# Replacements in a minibinder against a VOC domain-containing protein

Target, a VOC domain-containing protein: MNLNQITVAVTDVPRAIRFYQQLGLQLIVESLPDYARFCCPDGQASFSLSRAEQVPASQTLIYFECAELDQTVARLQAQGIEFSMLPTDQPWLWREAYLQDPDGNPLCLYHAGENRLNPPWRLN

Starting binder: GLPGVRIIGEYRDKKGRFVFLVNVAARLAKKHLKDFERIANELKKDGYEVEAMSSYFGEYFIMVVAPNEKEFEKAKKRFDKLVDELAKKIQ

Folding the sequences together gives this model.
Amino acid sequence: MNLNQITVAVTDVPRAIRFYQQLGLQLIVESLPDYARFCCPDGQASFSLSRAEQVPASQTLIYFECAELDQTVARLQAQGIEFSMLPTDQPWLWREAYLQDPDGNPLCLYHAGENRLNPPWRLN
Amino acid sequence: GLPGVRIIGEYRDKKGRFVFLVNVAARLAKKHLKDFERIANELKKDGYEVEAMSSYFGEYFIMVVAPNEKEFEKAKKRFDKLVDELAKKIQ
Repeated sequence: MNLNQITVAVTDVPRAIRFYQQLGLQLIVESLPDYARFCCPDGQASFSLSRAEQVPASQTLIYFECAELDQTVARLQAQGIEFSMLPTDQPWLWREAYLQDPDGNPLCLYHAGENRLNPPWRLN
Repeated sequence: GLPGVRIIGEYRDKKGRFVFLVNVAARLAKKHLKDFERIANELKKDGYEVEAMSSYFGEYFIMVVAPNEKEFEKAKKRFDKLVDELAKKIQ
């Protein structure tokens, strides 16, 4: 099996579309006001928005890999996107930046290279 | 030892230095963060290079770098002793 699709709840689908397009996702399906789906142009994954009246706090962190993390974060900051953590090297050998979508869904933009699947402590 | 505290990796970095990486489970780190910060600081006082920080989910990570295998084994023993002392304190 292959994990390649995530749906998040948002209260305002058009607003969320603008946000995720700013992140670089490409809109491929739209059924307003209830639904949108994007593709992630750097890979094979898709990502969807589903309208909800309330968006409760999420324990799930969604990661988007960036080939040029610092450059991407700088561009997004210039466009007015706020980050709770700017790109920082982590002890698990990933470089990460944290933000939220307009409904408070937590997101991480990251770069890990070979350490995504093959960290020095990978189980054999 | 203390359930929820693990060395999750032992490796050589790109400069050939000896590294171990500690994970403290979020449930334990959230309750005892100052104690684990103290452990990280004790290792720094012992002369090891230490990087420590919390993850998004509240886990605590301690990365310890030693210049050679002898110091690496000493650092692991020192870490284990500090954890054992904490385990007695909180049990």

All structures, and all verdicts on whether a change strengthened, weakened or maintained binding, were computed rather than measured.

## Ser55Ile

The first mutant, Ser55Ile in the binder's third strand, ranked far worse than the starting design. Serine had rested against target Trp92, whereas isoleucine could not be placed reliably. A bulky hydrophobic group may fit poorly here, though that is only an inference. The starting design remained the template, the best design so far and the basis for the next mutant.

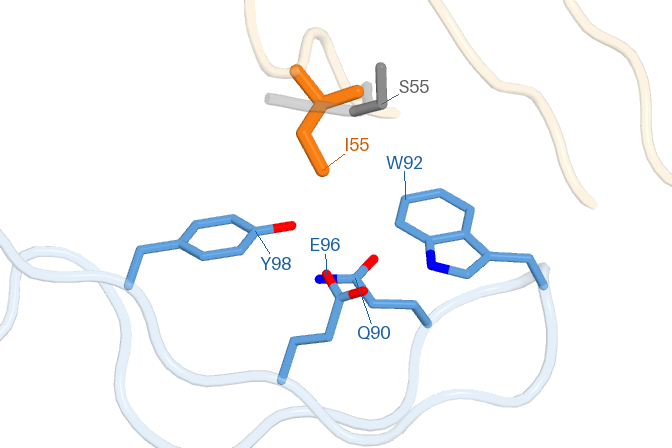
Ser55Ile near target Gln90, Trp92, Glu96 and Tyr98, with the old side chain gray, the new one orange and the target's residues blue. In every panel, a dashed line is a polar contact in that particular model; a bond that most other predictions lack is treated as absent in the text.

## Glu51Leu

Glu51Leu, also in the third strand, was predicted to be very helpful. Glutamate had made no lasting contact with the target, but leucine lay against target Pro91, and binder Phe57 gained a contact with target Gln59. Proline's nonpolar ring plausibly suited a hydrocarbon neighbor better than a charged one. This mutant became the template.

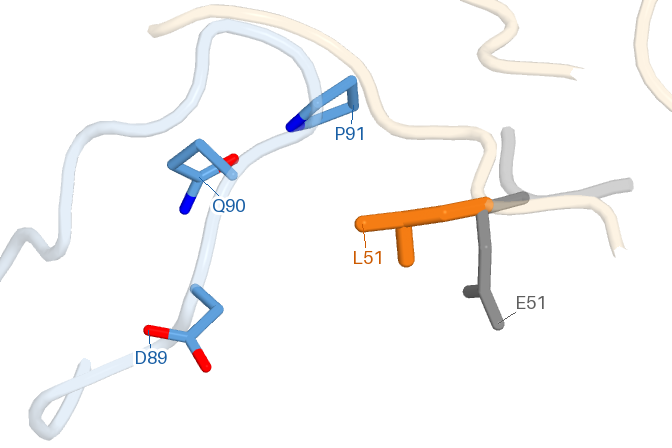
Glu51Leu beside target Asp89, Gln90 and Pro91.

## Leu51Gln, Ser55Gly and Phe61Gln

Together, Leu51Gln, Ser55Gly and Phe61Gln ranked far worse than the template. Binder Gln51 still met target Pro91 and added a hydrogen bond to the backbone of target Asp89, while binder Gly55 only grazed target Trp92. In the binder's fourth strand, Gln61 kept phenylalanine's contacts with target Pro91 and Trp92. Lost nonpolar surface may have outweighed the new hydrogen bond, but no single replacement could be blamed.

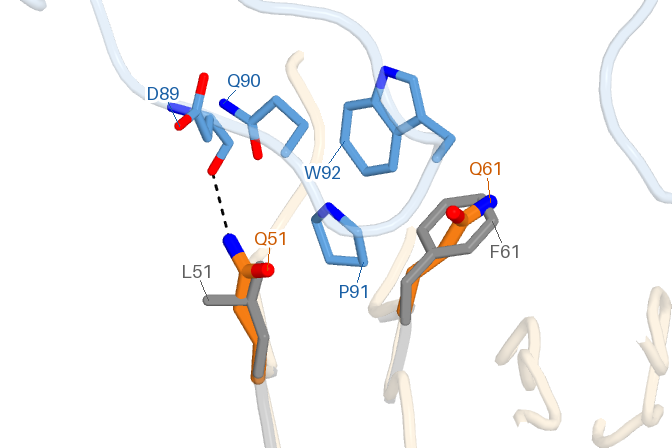
Leu51Gln and Phe61Gln with target Asp89, Gln90, Pro91 and Trp92.

## Tyr11Trp

In the binder's first strand, Tyr11Trp was predicted to be harmless, ranking about level with the template. Tyrosine had touched target Pro120 and Trp121, and the larger tryptophan also reached target Leu93. The added contact brought no clear advantage, so tyrosine stayed.

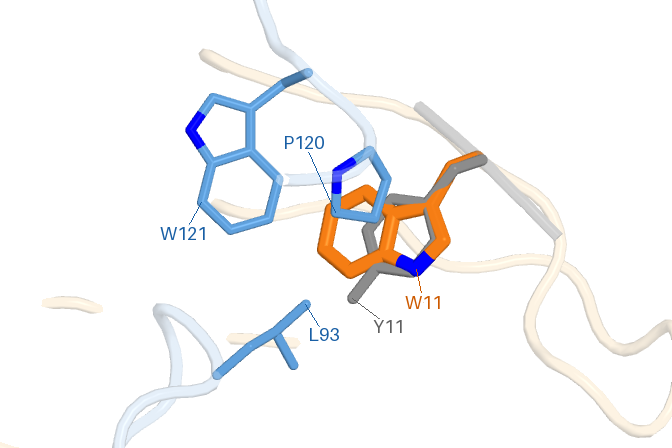
Tyr11Trp among target Leu93, Pro120 and Trp121.

## Met53Ala

The third-strand replacement Met53Ala ranked better. Alanine preserved methionine's contact with target Pro91, and binder Leu51 now touched target Gln90 as well. Residues two apart on a strand point the same way, so trimming the long methionine may have let the neighboring leucine settle against the target. The template now carried Glu51Leu and Met53Ala.

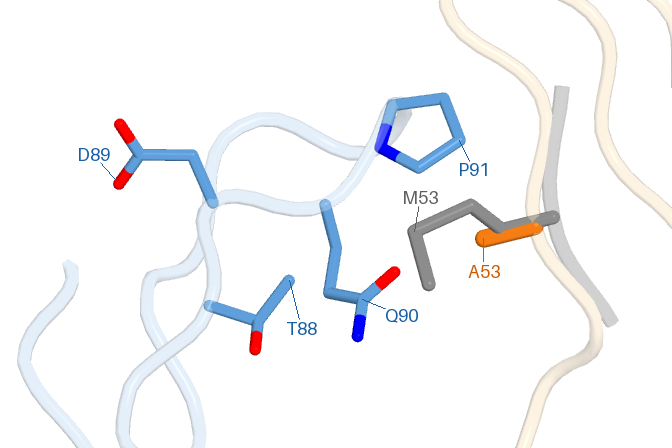
Met53Ala alongside target Thr88, Asp89, Gln90 and Pro91.

## Tyr11Trp with Ala53 in place

Repeated on the updated template, Tyr11Trp again left the ranking essentially unchanged. As before, tryptophan added target Leu93 to tyrosine's partners, target Pro120 and Trp121. Either ring appeared to serve this patch, and the replacement was not kept.

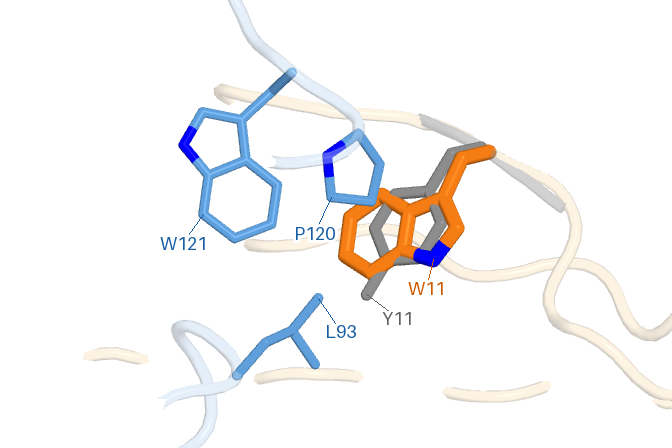
Tyr11Trp with target Leu93, Pro120 and Trp121.

## Tyr56Pro

Tyr56Pro, in a binder loop, was predicted to be harmful. Tyrosine had spanned target Leu61, Tyr98 and Pro106. Proline fell short of the last of these, and binder Phe57 lost touch with target Gln59 and Thr60. Because proline is both small and restrictive to the backbone, it may have covered less surface while also disturbing the loop.

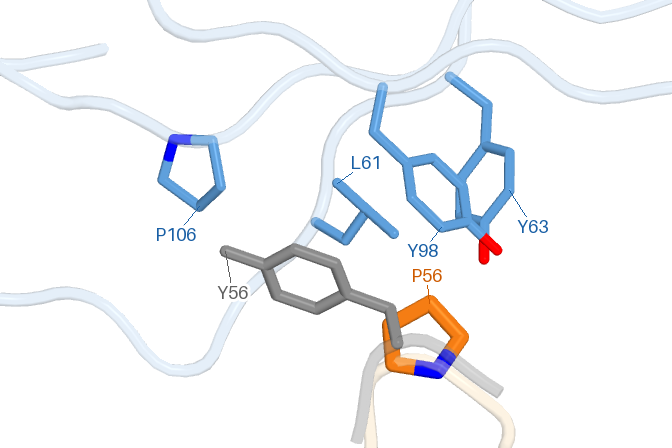
Tyr56Pro near target Leu61, Tyr63, Tyr98 and Pro106.

## Ser55Thr

With Ser55Thr, the binder ranked about the same as the template. Threonine sat against target Trp92 just as serine had. It adds only a methyl group and retains a hydroxyl, which may explain why it was tolerated where isoleucine, also branched near the backbone, was not. Serine was retained.

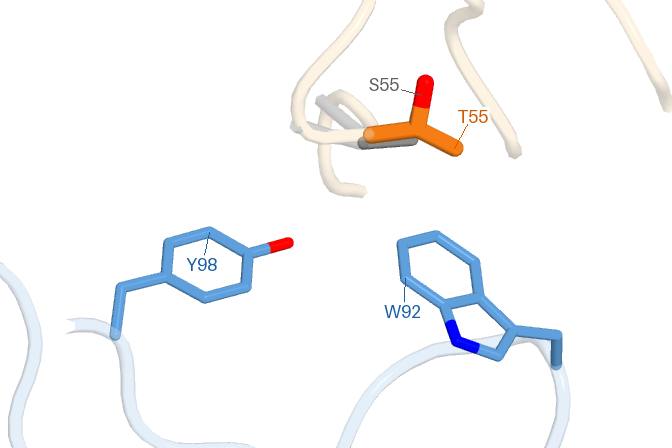
Ser55Thr beside target Trp92 and Tyr98.

## Tyr11Phe

Removing a hydroxyl through Tyr11Phe made the binder rank worse. Phenylalanine touched target Pro120 and Trp121, as tyrosine did, so the contacts did not explain the drop. Tyrosine and tryptophan are both larger and both carry a polar group, and either feature might have mattered.

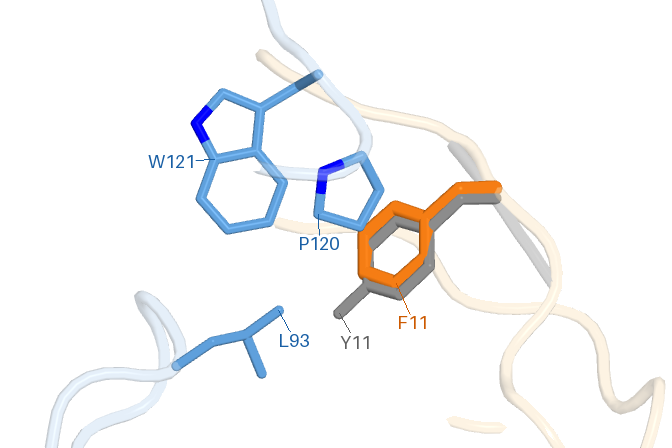
Tyr11Phe near target Leu93, Pro120 and Trp121.

## Phe18Tyr

Phe18Tyr, in the binder's second strand, was predicted to be harmless but offered no gain. Neither ring made sustained contact with the target, so the added hydroxyl presumably had little to influence. The template was unchanged.

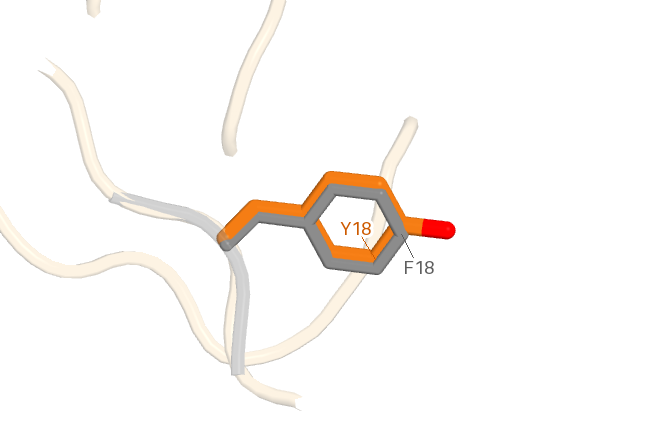
Phe18Tyr, with no target residue near enough to be shown.

## Ser55Leu

The Ser55Leu mutant ranked worse. Leucine maintained serine's contact with target Trp92, and binder Ala53 now reached that residue too, so the contacts alone gave no reason for the decline. Taken with isoleucine, the result suggested that this position disfavored large, purely hydrophobic side chains, even beside an aromatic ring.

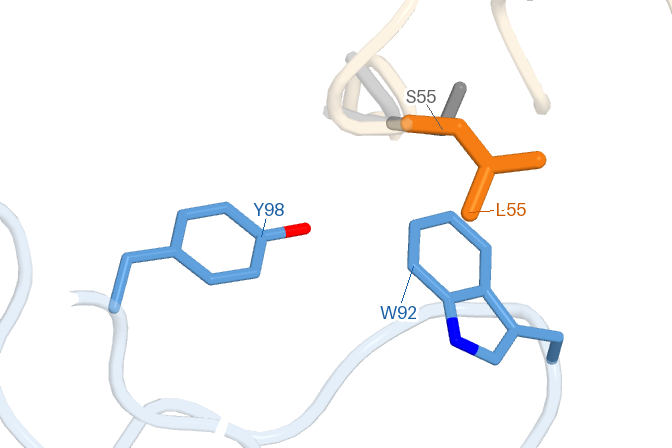
Ser55Leu next to target Trp92 and Tyr98.

## Tyr56Arg

The prediction for Tyr56Arg was that it would be harmful. Arginine held on to target Leu61 but gave up target Tyr98 and Pro106, and binder Phe57 parted from target Thr60. A flexible, charged chain was probably a poor substitute for a broad ring on this largely nonpolar patch. As with proline, the effect spread to the adjacent loop residue.

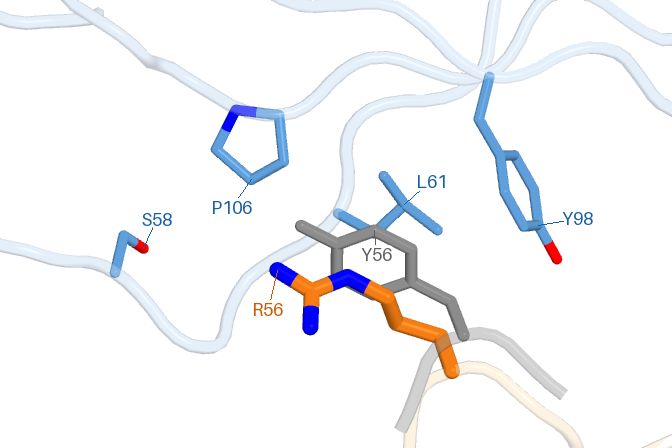
Tyr56Arg with target Ser58, Leu61, Tyr98 and Pro106.

## Phe61Tyr

Phe61Tyr ranked roughly even with the template. Both rings lay against target Pro91 and Trp92, which suggested there was room for the hydroxyl. Binder Phe57 lost its contact with target Thr60 here too, apparently at little cost, so that loss was unlikely to explain the Tyr56Arg result alone. Phenylalanine stayed.

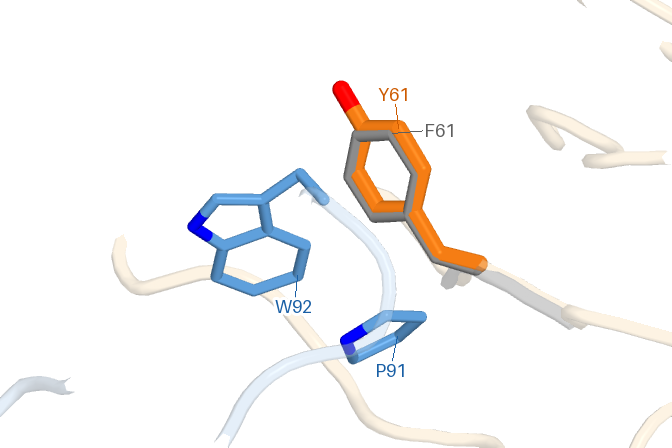
Phe61Tyr beside target Pro91 and Trp92.

## Gly9Phe, Leu21Tyr and Met63Phe

The combination of Gly9Phe, Leu21Tyr and Met63Phe, in the binder's first, second and fourth strands, was predicted to be very harmful. Binder Phe9 reached target Pro120 and Trp121, where glycine had only brushed the latter, and binder Phe63 kept methionine's contact with target Pro91. However, binder Tyr21 retained target Trp121 while losing Pro91, and binder Leu51 came away from target Gln90 and Pro91. Three new rings may have crowded the sheet's face, although their separate effects were unknown.

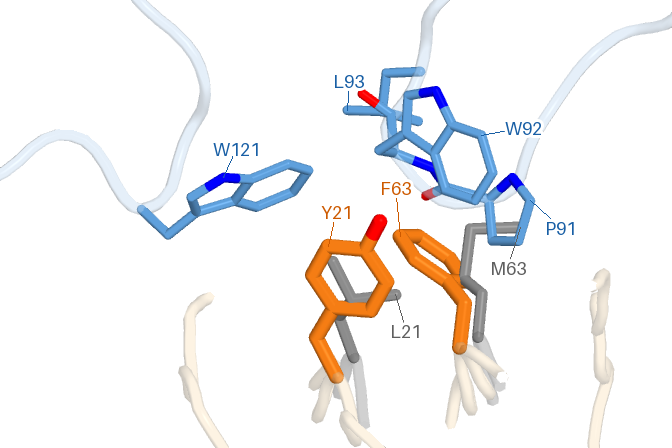
Leu21Tyr and Met63Phe with target Pro91, Trp92, Leu93 and Trp121.

## Arg27Lys

Arg27Lys, in the binder's first helix, made no appreciable difference to the ranking. Both side chains are positively charged, and neither engaged the target consistently, so there was probably little for the interface to register. The replacement was not carried forward.

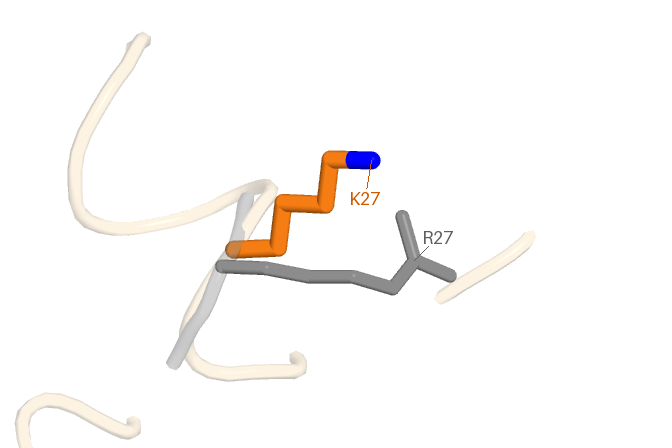
Arg27Lys, with no target residue close enough to appear.

## Tyr11Leu

A binder carrying Tyr11Leu ranked far worse. Tyrosine had covered target Pro120 and Trp121, but leucine reached only the proline. Flat aromatic faces pack well against both proline and tryptophan, and the shorter, branched leucine probably could not bridge them. This fitted the milder penalty for phenylalanine, which still offered a ring.

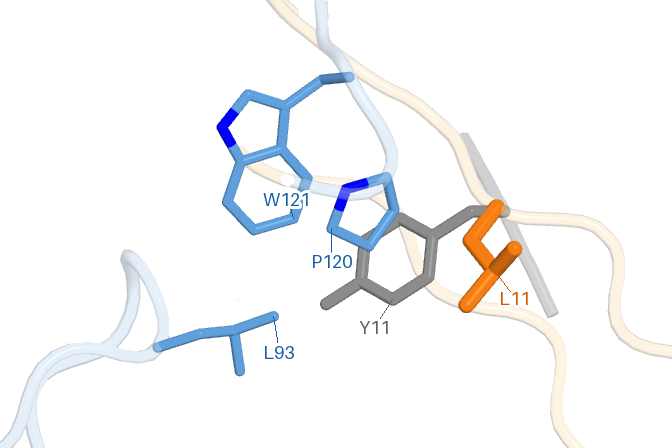
Tyr11Leu near target Leu93, Pro120 and Trp121.

## Tyr11Trp, Ser55Asn and Phe61Ala

Made together, Tyr11Trp, Ser55Asn and Phe61Ala were predicted to be harmless, ranking close to the template. Each position kept its target partners: Pro120 and Trp121 for binder Trp11, Trp92 for binder Asn55, and Pro91 and Trp92 for binder Ala61. The backbone of binder Tyr56 gained a hydrogen bond to target Tyr98, while binder Phe57 lost target Gln59 and Thr60. Gains and losses may have canceled, but a ring at binder position 61 seemed dispensable in this setting. The template stood.

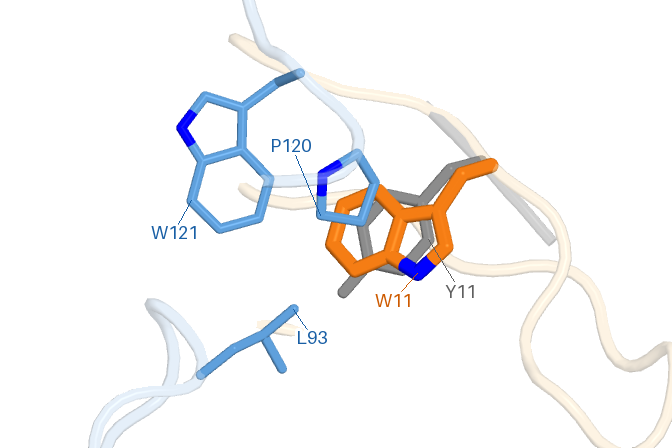
The Tyr11Trp replacement of this mutant, with target Leu93, Pro120 and Trp121.

## Ile8Met, Tyr11Trp and Met63Arg

The mutant combining Ile8Met, Tyr11Trp and Met63Arg ranked better and became the template. In the binder's first strand, Met8 rested on target Trp121, which isoleucine had scarcely reached, and binder Trp11 added target Leu93 to Pro120 and Trp121. Binder Arg63 kept methionine's contact with target Pro91, extended to target Leu93, and formed hydrogen bonds to the backbone of target Gln90 and Pro91.

Arginine can lay its hydrocarbon stem along nonpolar groups while its tip donates hydrogen bonds to backbone carbonyls. Since Tyr11Trp alone had been neutral, the gain probably involved one or both of the other replacements, but neither was tested separately.

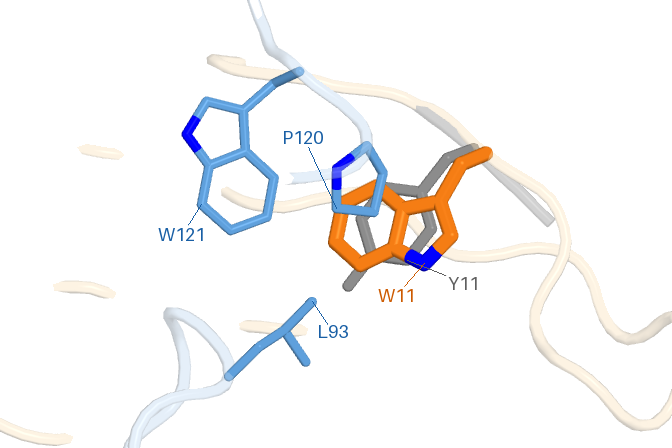
The Tyr11Trp replacement of this mutant, beside target Leu93, Pro120 and Trp121.

## The resulting design

The best design overall carried Ile8Met, Tyr11Trp, Glu51Leu, Met53Ala and Met63Arg. It ranked far better than the starting binder, and its interface was predicted with confidence.

Final binder: GLPGVRIMGEWRDKKGRFVFLVNVAARLAKKHLKDFERIANELKKDGYEVLAASSYFGEYFIRVVAPNEKEFEKAKKRFDKLVDELAKKIQ

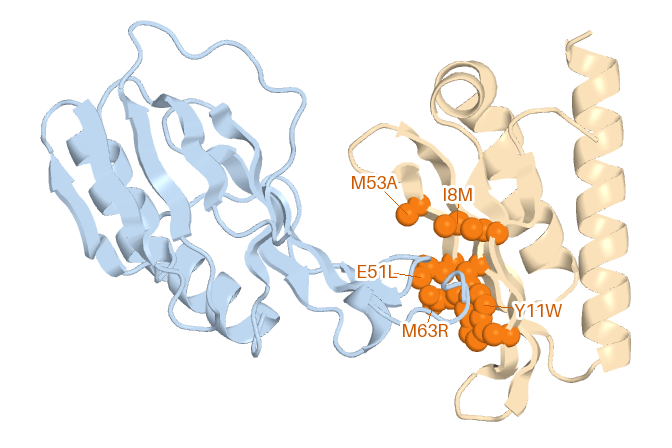
The whole final complex, with the target pale blue, the binder pale orange and the side chains that differ from the start as orange spheres.

## What this target wants from a binder

The predictions favored a mostly nonpolar sheet surface around target Pro91, supplied by binder Leu21, Leu51, Ala53 and Phe61. The clearest evidence was for leucine over glutamate at position 51 and alanine over methionine at 53, whereas position 61 was more permissive. Binder Arg63 added hydrogen bonds to the target backbone, though it was favored only as part of a combination.

At target Pro120 and Trp121, the predictions preferred tyrosine or tryptophan at binder position 11, with possible support from binder Met8. Across target Leu61, Tyr98 and Pro106, they preferred binder Tyr56. Beside target Trp92, a small polar residue such as serine or threonine suited binder position 55.

On the binder, the predictions argued against isoleucine or leucine at 55, proline or arginine at 56, and phenylalanine or especially leucine at 11. They also disfavored adding rings at 9, 21 and 63 together, or combining glutamines at 51 and 61 with glycine at 55. New contacts alone did not ensure stronger predicted binding, and the favored designs preserved the packing around target Pro91.